Student: How does a binder grip a helical surface where oily side chains lie among charged and polar ones?

Tutor: It has to cover the oily patches without burying polar groups unpartnered. Here that surface belongs to the core-binding domain of the tyrosine recombinase XerD from Chlamydia trachomatis serovar D. Every structure and change in binding we discuss is computed, not measured.

Student: The target sequence is: LFHKRLIEQFTIFLSVDRGISPLSVQAYCQDVLLFLQRASIEATDRINQESVFLFVEKCHKAKESETTLARRLIALKVFFHFLK

The starting 93-residue minibinder is: SRLEKARRRLRRLEREPPDPDNAPFLLVYVYPHAVQIELAAAEGDPAAREALRRLERLWREMREAARRGDARGWHRAAIEALRVAVEYYERQQ

Each candidate makes a substitution in the incumbent, the best binder so far. The binder's Pro24, in helix 2, rests on the target's Gln49 and Val52. Does the P24A variant retain less affinity?

Tutor: No, it is predicted to retain about the same, so the incumbent stays. Alanine keeps both contacts and adds a backbone hydrogen bond to Gln49. The binder's Asn22 loses its bond to target Lys77, perhaps offsetting that.

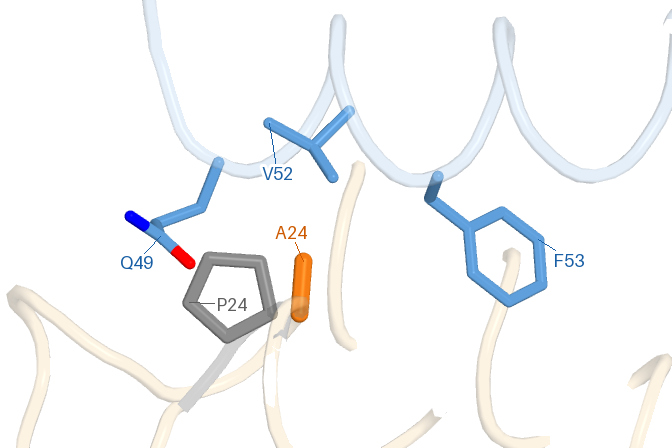
P24A beside target Gln49, Val52 and Phe53, with the old side chain gray, the new one orange and target residues blue. Here and below, any dashes link polar atoms that lie close in one sampled model; only those that persist from model to model count as bonds in the text.

Student: Binder Trp74, in helix 4, lies against target Phe53. Estimate whether W74F improves, impairs or maintains binding.

Tutor: It likely improves it greatly, and becomes the incumbent. Phenylalanine still meets Phe53, which binder Leu27 now reaches too. The smaller ring may fit more snugly, though the contacts hardly explain so large a gain.

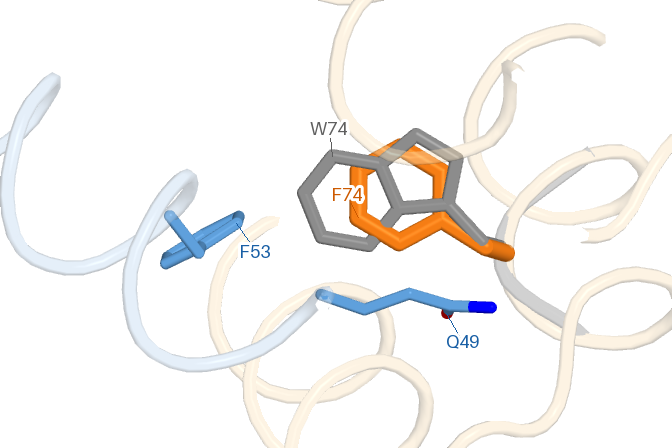
W74F with target Gln49 and Phe53.

Student: Binder Phe25 spans target Val52, Leu73, Leu76, Lys77 and Phe80. Does F25G strengthen the hold?

Tutor: No, predicted binding stays roughly where it was, and we keep Phe25. Glycine only grazes Lys77, but binder Ala23 gains Gln49 and Val52, and binder Pro24 reaches Leu73. Those neighbours may compensate by settling closer.

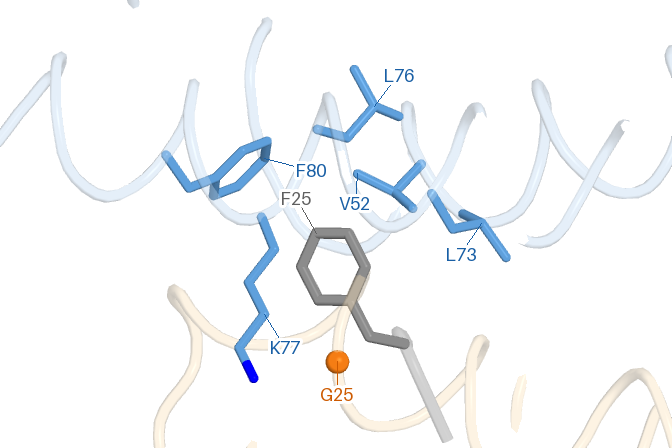
F25G with target Val52, Leu73, Leu76, Lys77 and Phe80.

Student: Tell me whether F25H, replacing that same ring, leaves binding better or worse.

Tutor: Far worse, by prediction. Histidine also just brushes target Lys77. A polar ring probably suits this oily patch poorly, while leaving neighbours less room than glycine does.

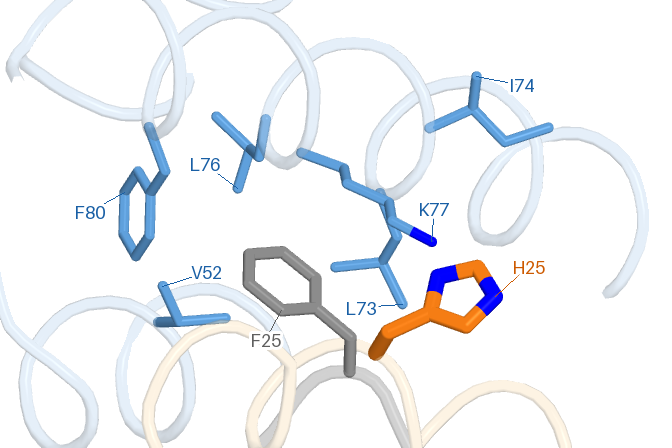
F25H with target Val52, Leu73, Leu76, Lys77 and Phe80.

Student: Binder Tyr31, in helix 2, touches target His60, Glu66 and Leu69, and hydrogen-bonds to His60. Does Y31S improve binding?

Tutor: No, it makes modelled binding worse. Serine keeps a hydrogen bond to His60 but gives up the ring's packing, suggesting that the bond alone is not enough.

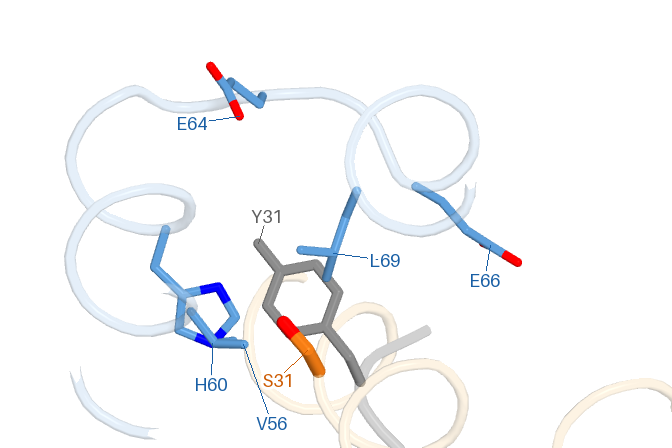
Y31S with target Val56, His60, Glu66 and Leu69.

Student: Does Y31W, with a larger ring in that tyrosine's place, retain less affinity?

Tutor: Yes, it is expected to retain less. Tryptophan covers target Val56, His60 and Leu69, but loses Glu66 and the hydrogen bond. Extra bulk apparently cannot replace them.

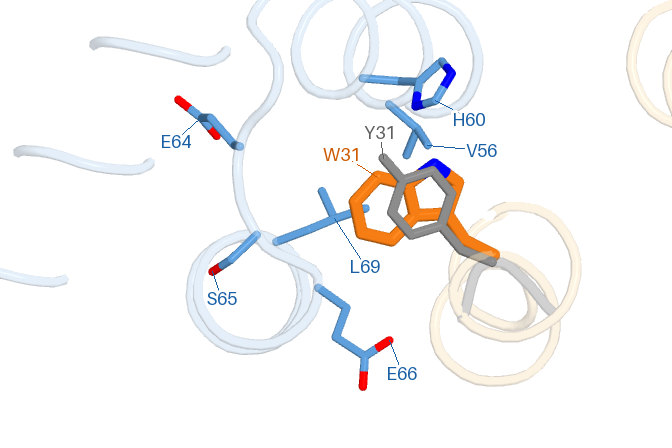
Y31W with target Val56, His60, Glu66 and Leu69.

Student: Binder Pro24 still sits on target Gln49 and Val52. Estimate the effect of P24A now that W74F is present.

Tutor: It likely improves binding, and is carried forward. Alanine keeps both contacts, reaches target Phe53 and hydrogen-bonds to Gln49 through its backbone, where it has the NH that proline lacks. Binder Asp21 and Ala23 also engage Gln49. The same substitution was neutral earlier, so its value seems to depend on W74F.

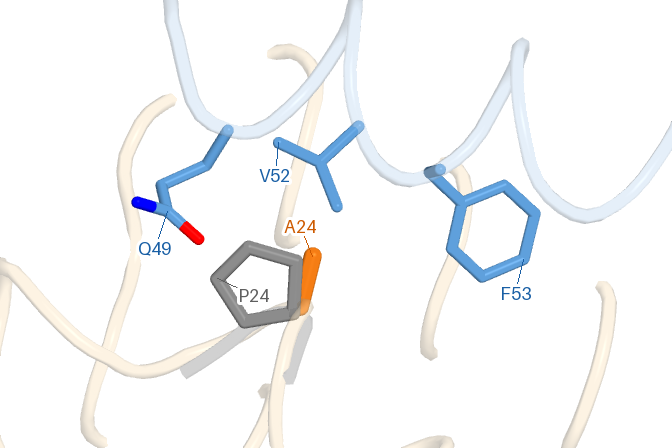
P24A with target Gln49, Val52 and Phe53.

Student: Binder Pro32, in helix 2, leans on target Glu66. Does P32R strengthen the hold?

Tutor: No, predicted binding gets much weaker. Arginine beside glutamate suggests a salt bridge, but the complex cannot be placed reliably, so there are no contacts to interpret. Proline may help shape this helix.

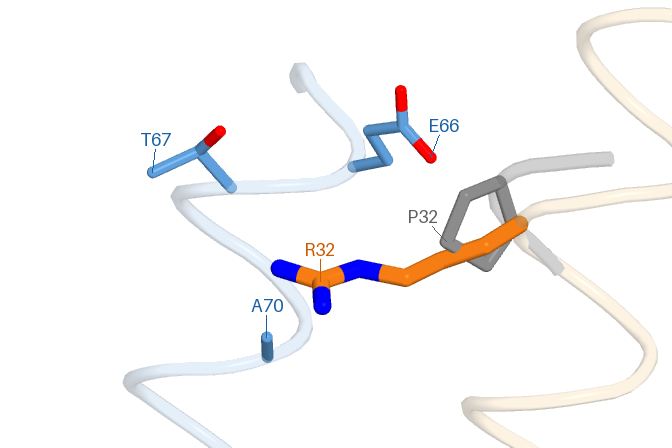
P32R with target Glu66, Thr67 and Ala70.

Student: Back at binder Phe25, on the patch around target Leu73 and Phe80, does F25T leave binding better or worse?

Tutor: Much worse in the model. Threonine scarcely reaches target Lys77, and binder Asp21 and Ala24 lose their backbone bonds to Gln49. As with histidine, a polar side chain here seems costlier than none.

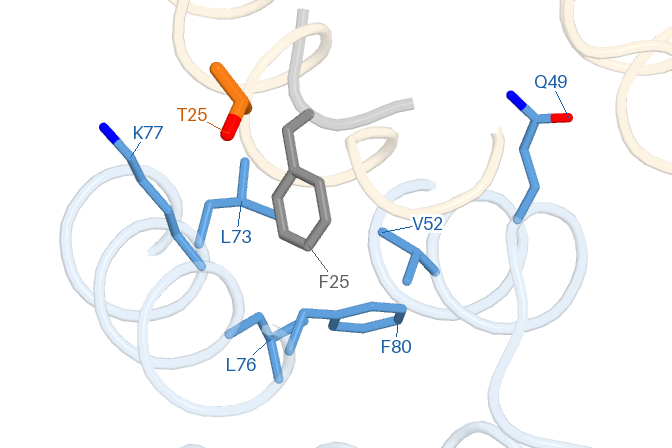
F25T with target Gln49, Val52, Leu73, Leu76, Lys77 and Phe80.

Student: Binder Ala66, in helix 3, touches target Phe53. Does A66Q improve binding?

Tutor: No, it is predicted to worsen it. Glutamine adds target Gln49 and Glu50, but binder Ala23 loses Gln49 and binder Arg67 loses its packing on Glu50. The longer side chain may crowd them out.

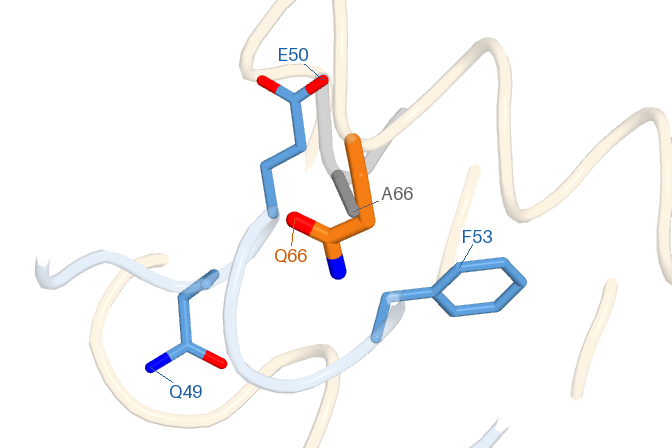
A66Q with target Gln49, Glu50 and Phe53.

Student: Binder Phe74 rests on target Phe53. Does the F74Y variant retain less affinity?

Tutor: Yes, far less is predicted, although tyrosine still meets Phe53. Its hydroxyl may be buried without a partner. Tryptophan also carries a polar group, so a compact, wholly nonpolar ring seems preferred.

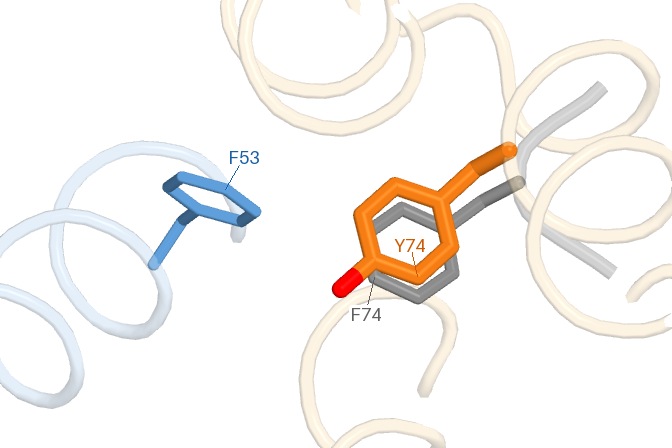
F74Y with target Phe53.

Student: Binder Ala24 contacts target Gln49, Val52 and Phe53, with a backbone bond to Gln49. Estimate what A24H does to binding.

Tutor: It likely impairs it severely. Histidine keeps Gln49 and Val52 and trades Phe53 for Phe80, but the backbone bonds to Gln49 from this residue and binder Asp21 vanish. Its bulk probably pushes the backbone away.

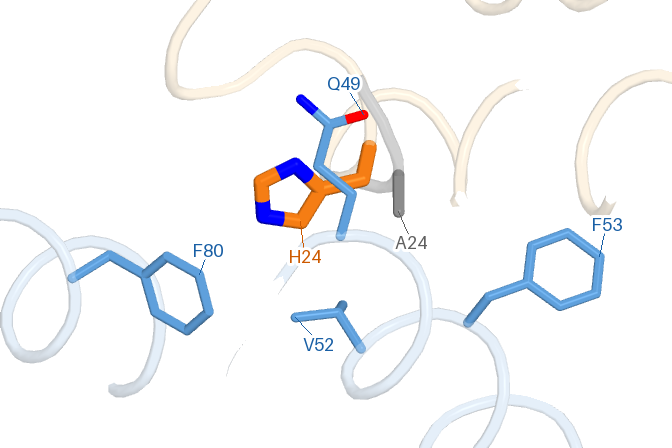
A24H with target Gln49, Val52, Phe53 and Phe80.

Student: Binder Val28, in helix 2, touches target Ala70 in the incumbent. Does V28L strengthen the hold?

Tutor: Yes, it strengthens predicted binding and becomes the incumbent. Leucine reaches target Leu73 as well as Ala70, and binder Tyr31 gains Val56. The longer hydrocarbon probably fills a gap over this oily surface.

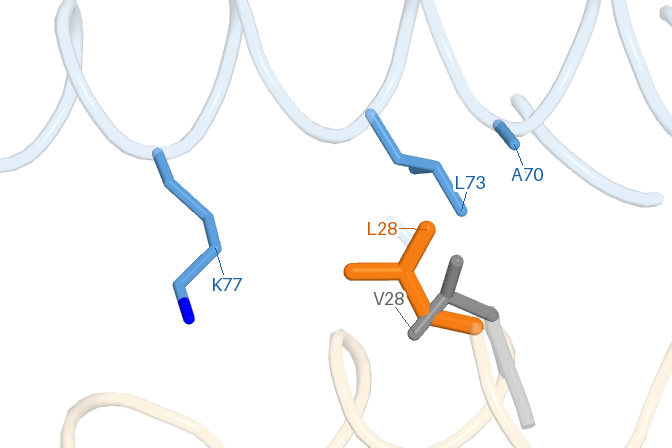
V28L with target Ala70, Leu73 and Lys77.

Student: Binder Asn22, in the loop before helix 2, now only skims target Gln49 and Lys77. Tell me whether N22P leaves binding better or worse.

Tutor: Worse, as computed. Proline lies against target Gln49 and Phe80. Binder Asp21 gains a salt bridge to Lys77 but loses its Gln49 bond and its packing on Lys84, so proline's rigidity may reshape the loop unhelpfully.

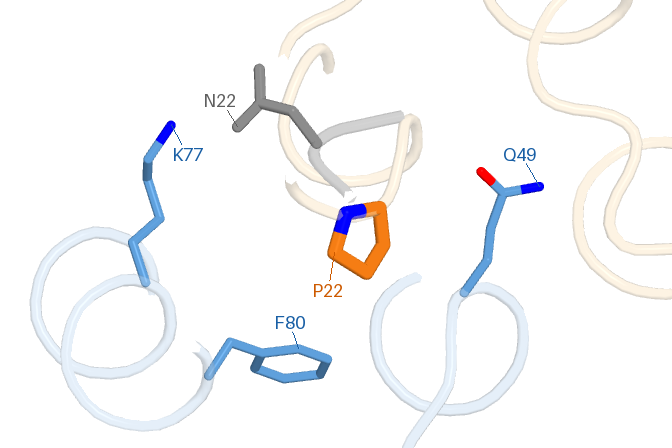
N22P with target Gln49, Lys77 and Phe80.

Student: Binder Trp59, in helix 3, covers target Phe53, Val56 and Glu57, and hydrogen-bonds to Glu57. Does W59L improve binding?

Tutor: No, it makes predicted binding far worse. Leucine hardly reaches Phe53, and binder Tyr31 loses its bond to target His60. Tryptophan's broad face and ring NH appear well matched to an oily patch edged by an acid.

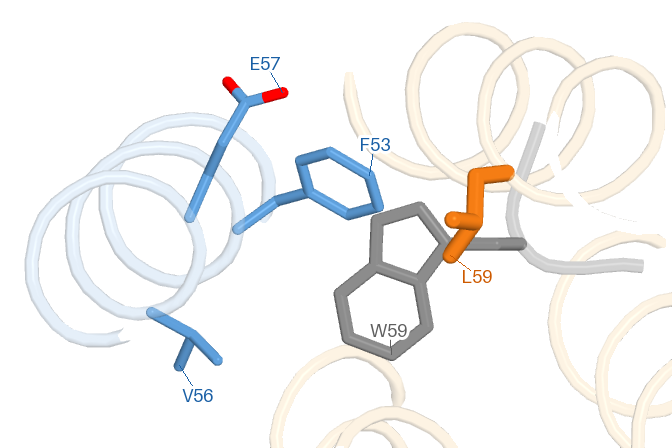
W59L with target Phe53, Val56 and Glu57.

Student: Binder Leu27, in helix 2, sits on target Phe53 and Val56. Does the L27F variant retain less affinity?

Tutor: Yes, much less is expected. Phenylalanine touches the same residues, while binder Tyr31 loses Val56. The rigid ring may crowd the site, but the contacts say little about why the loss is so large.

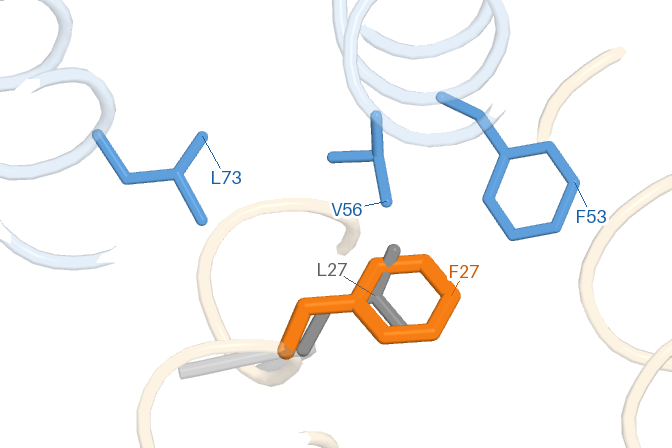
L27F with target Phe53, Val56 and Leu73.

Student: Binder Tyr31 now contacts target Val56, His60, Glu66 and Leu69, still hydrogen-bonding to His60. Estimate how Y31F affects binding.

Tutor: It likely impairs it. Phenylalanine keeps all the packing but has no hydroxyl to bond with His60. Taken with serine and tryptophan, this suggests that ring and hydroxyl both matter.

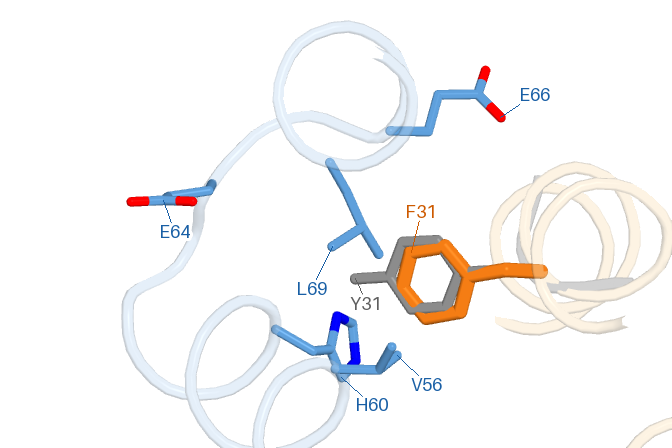
Y31F with target Val56, His60, Glu66 and Leu69.

Student: Which design comes out best overall?

Tutor: The one carrying W74F, P24A and V28L. It is predicted to bind far better than the start, with a confidently modelled interface.

Its sequence is: SRLEKARRRLRRLEREPPDPDNAAFLLLYVYPHAVQIELAAAEGDPAAREALRRLERLWREMREAARRGDARGFHRAAIEALRVAVEYYERQQ

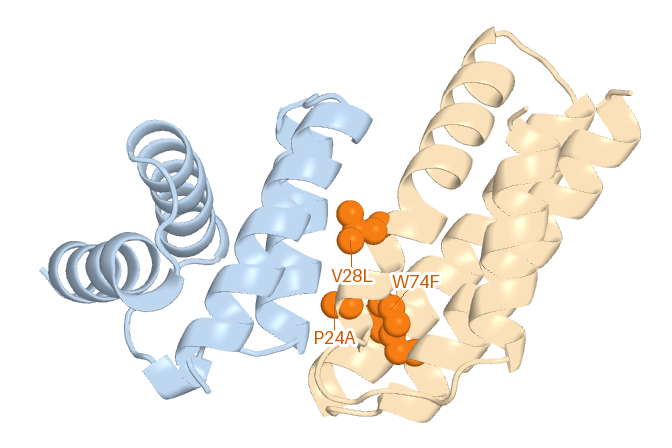
The final complex, with the target pale blue, the binder pale orange and side chains that differ from the start as orange spheres.

Student: So what does this target want from a binder?

Tutor: The predictions favor closely fitted nonpolar side chains around target Phe53: phenylalanine at binder position 74, leucine at 27 and alanine at 66. Over target Ala70 and Leu73 they favor leucine at binder position 28. Phenylalanine at binder position 25 covers the patch beside it, though glycine fares about equally where tried.

Where oily surface meets polar groups, they favor aromatic rings that also hydrogen-bond: binder Trp59 with target Glu57, and binder Tyr31 with target His60. Alongside Phe74, alanine at binder position 24 suits the backbone's approach to target Gln49.

They argue against polar groups at binder positions 25 and 74, extra bulk at 24, 27 and 66, proline at 22, and trading Pro32 for arginine. Touching more of the target seems to pay only when neighbouring residues keep their own grip.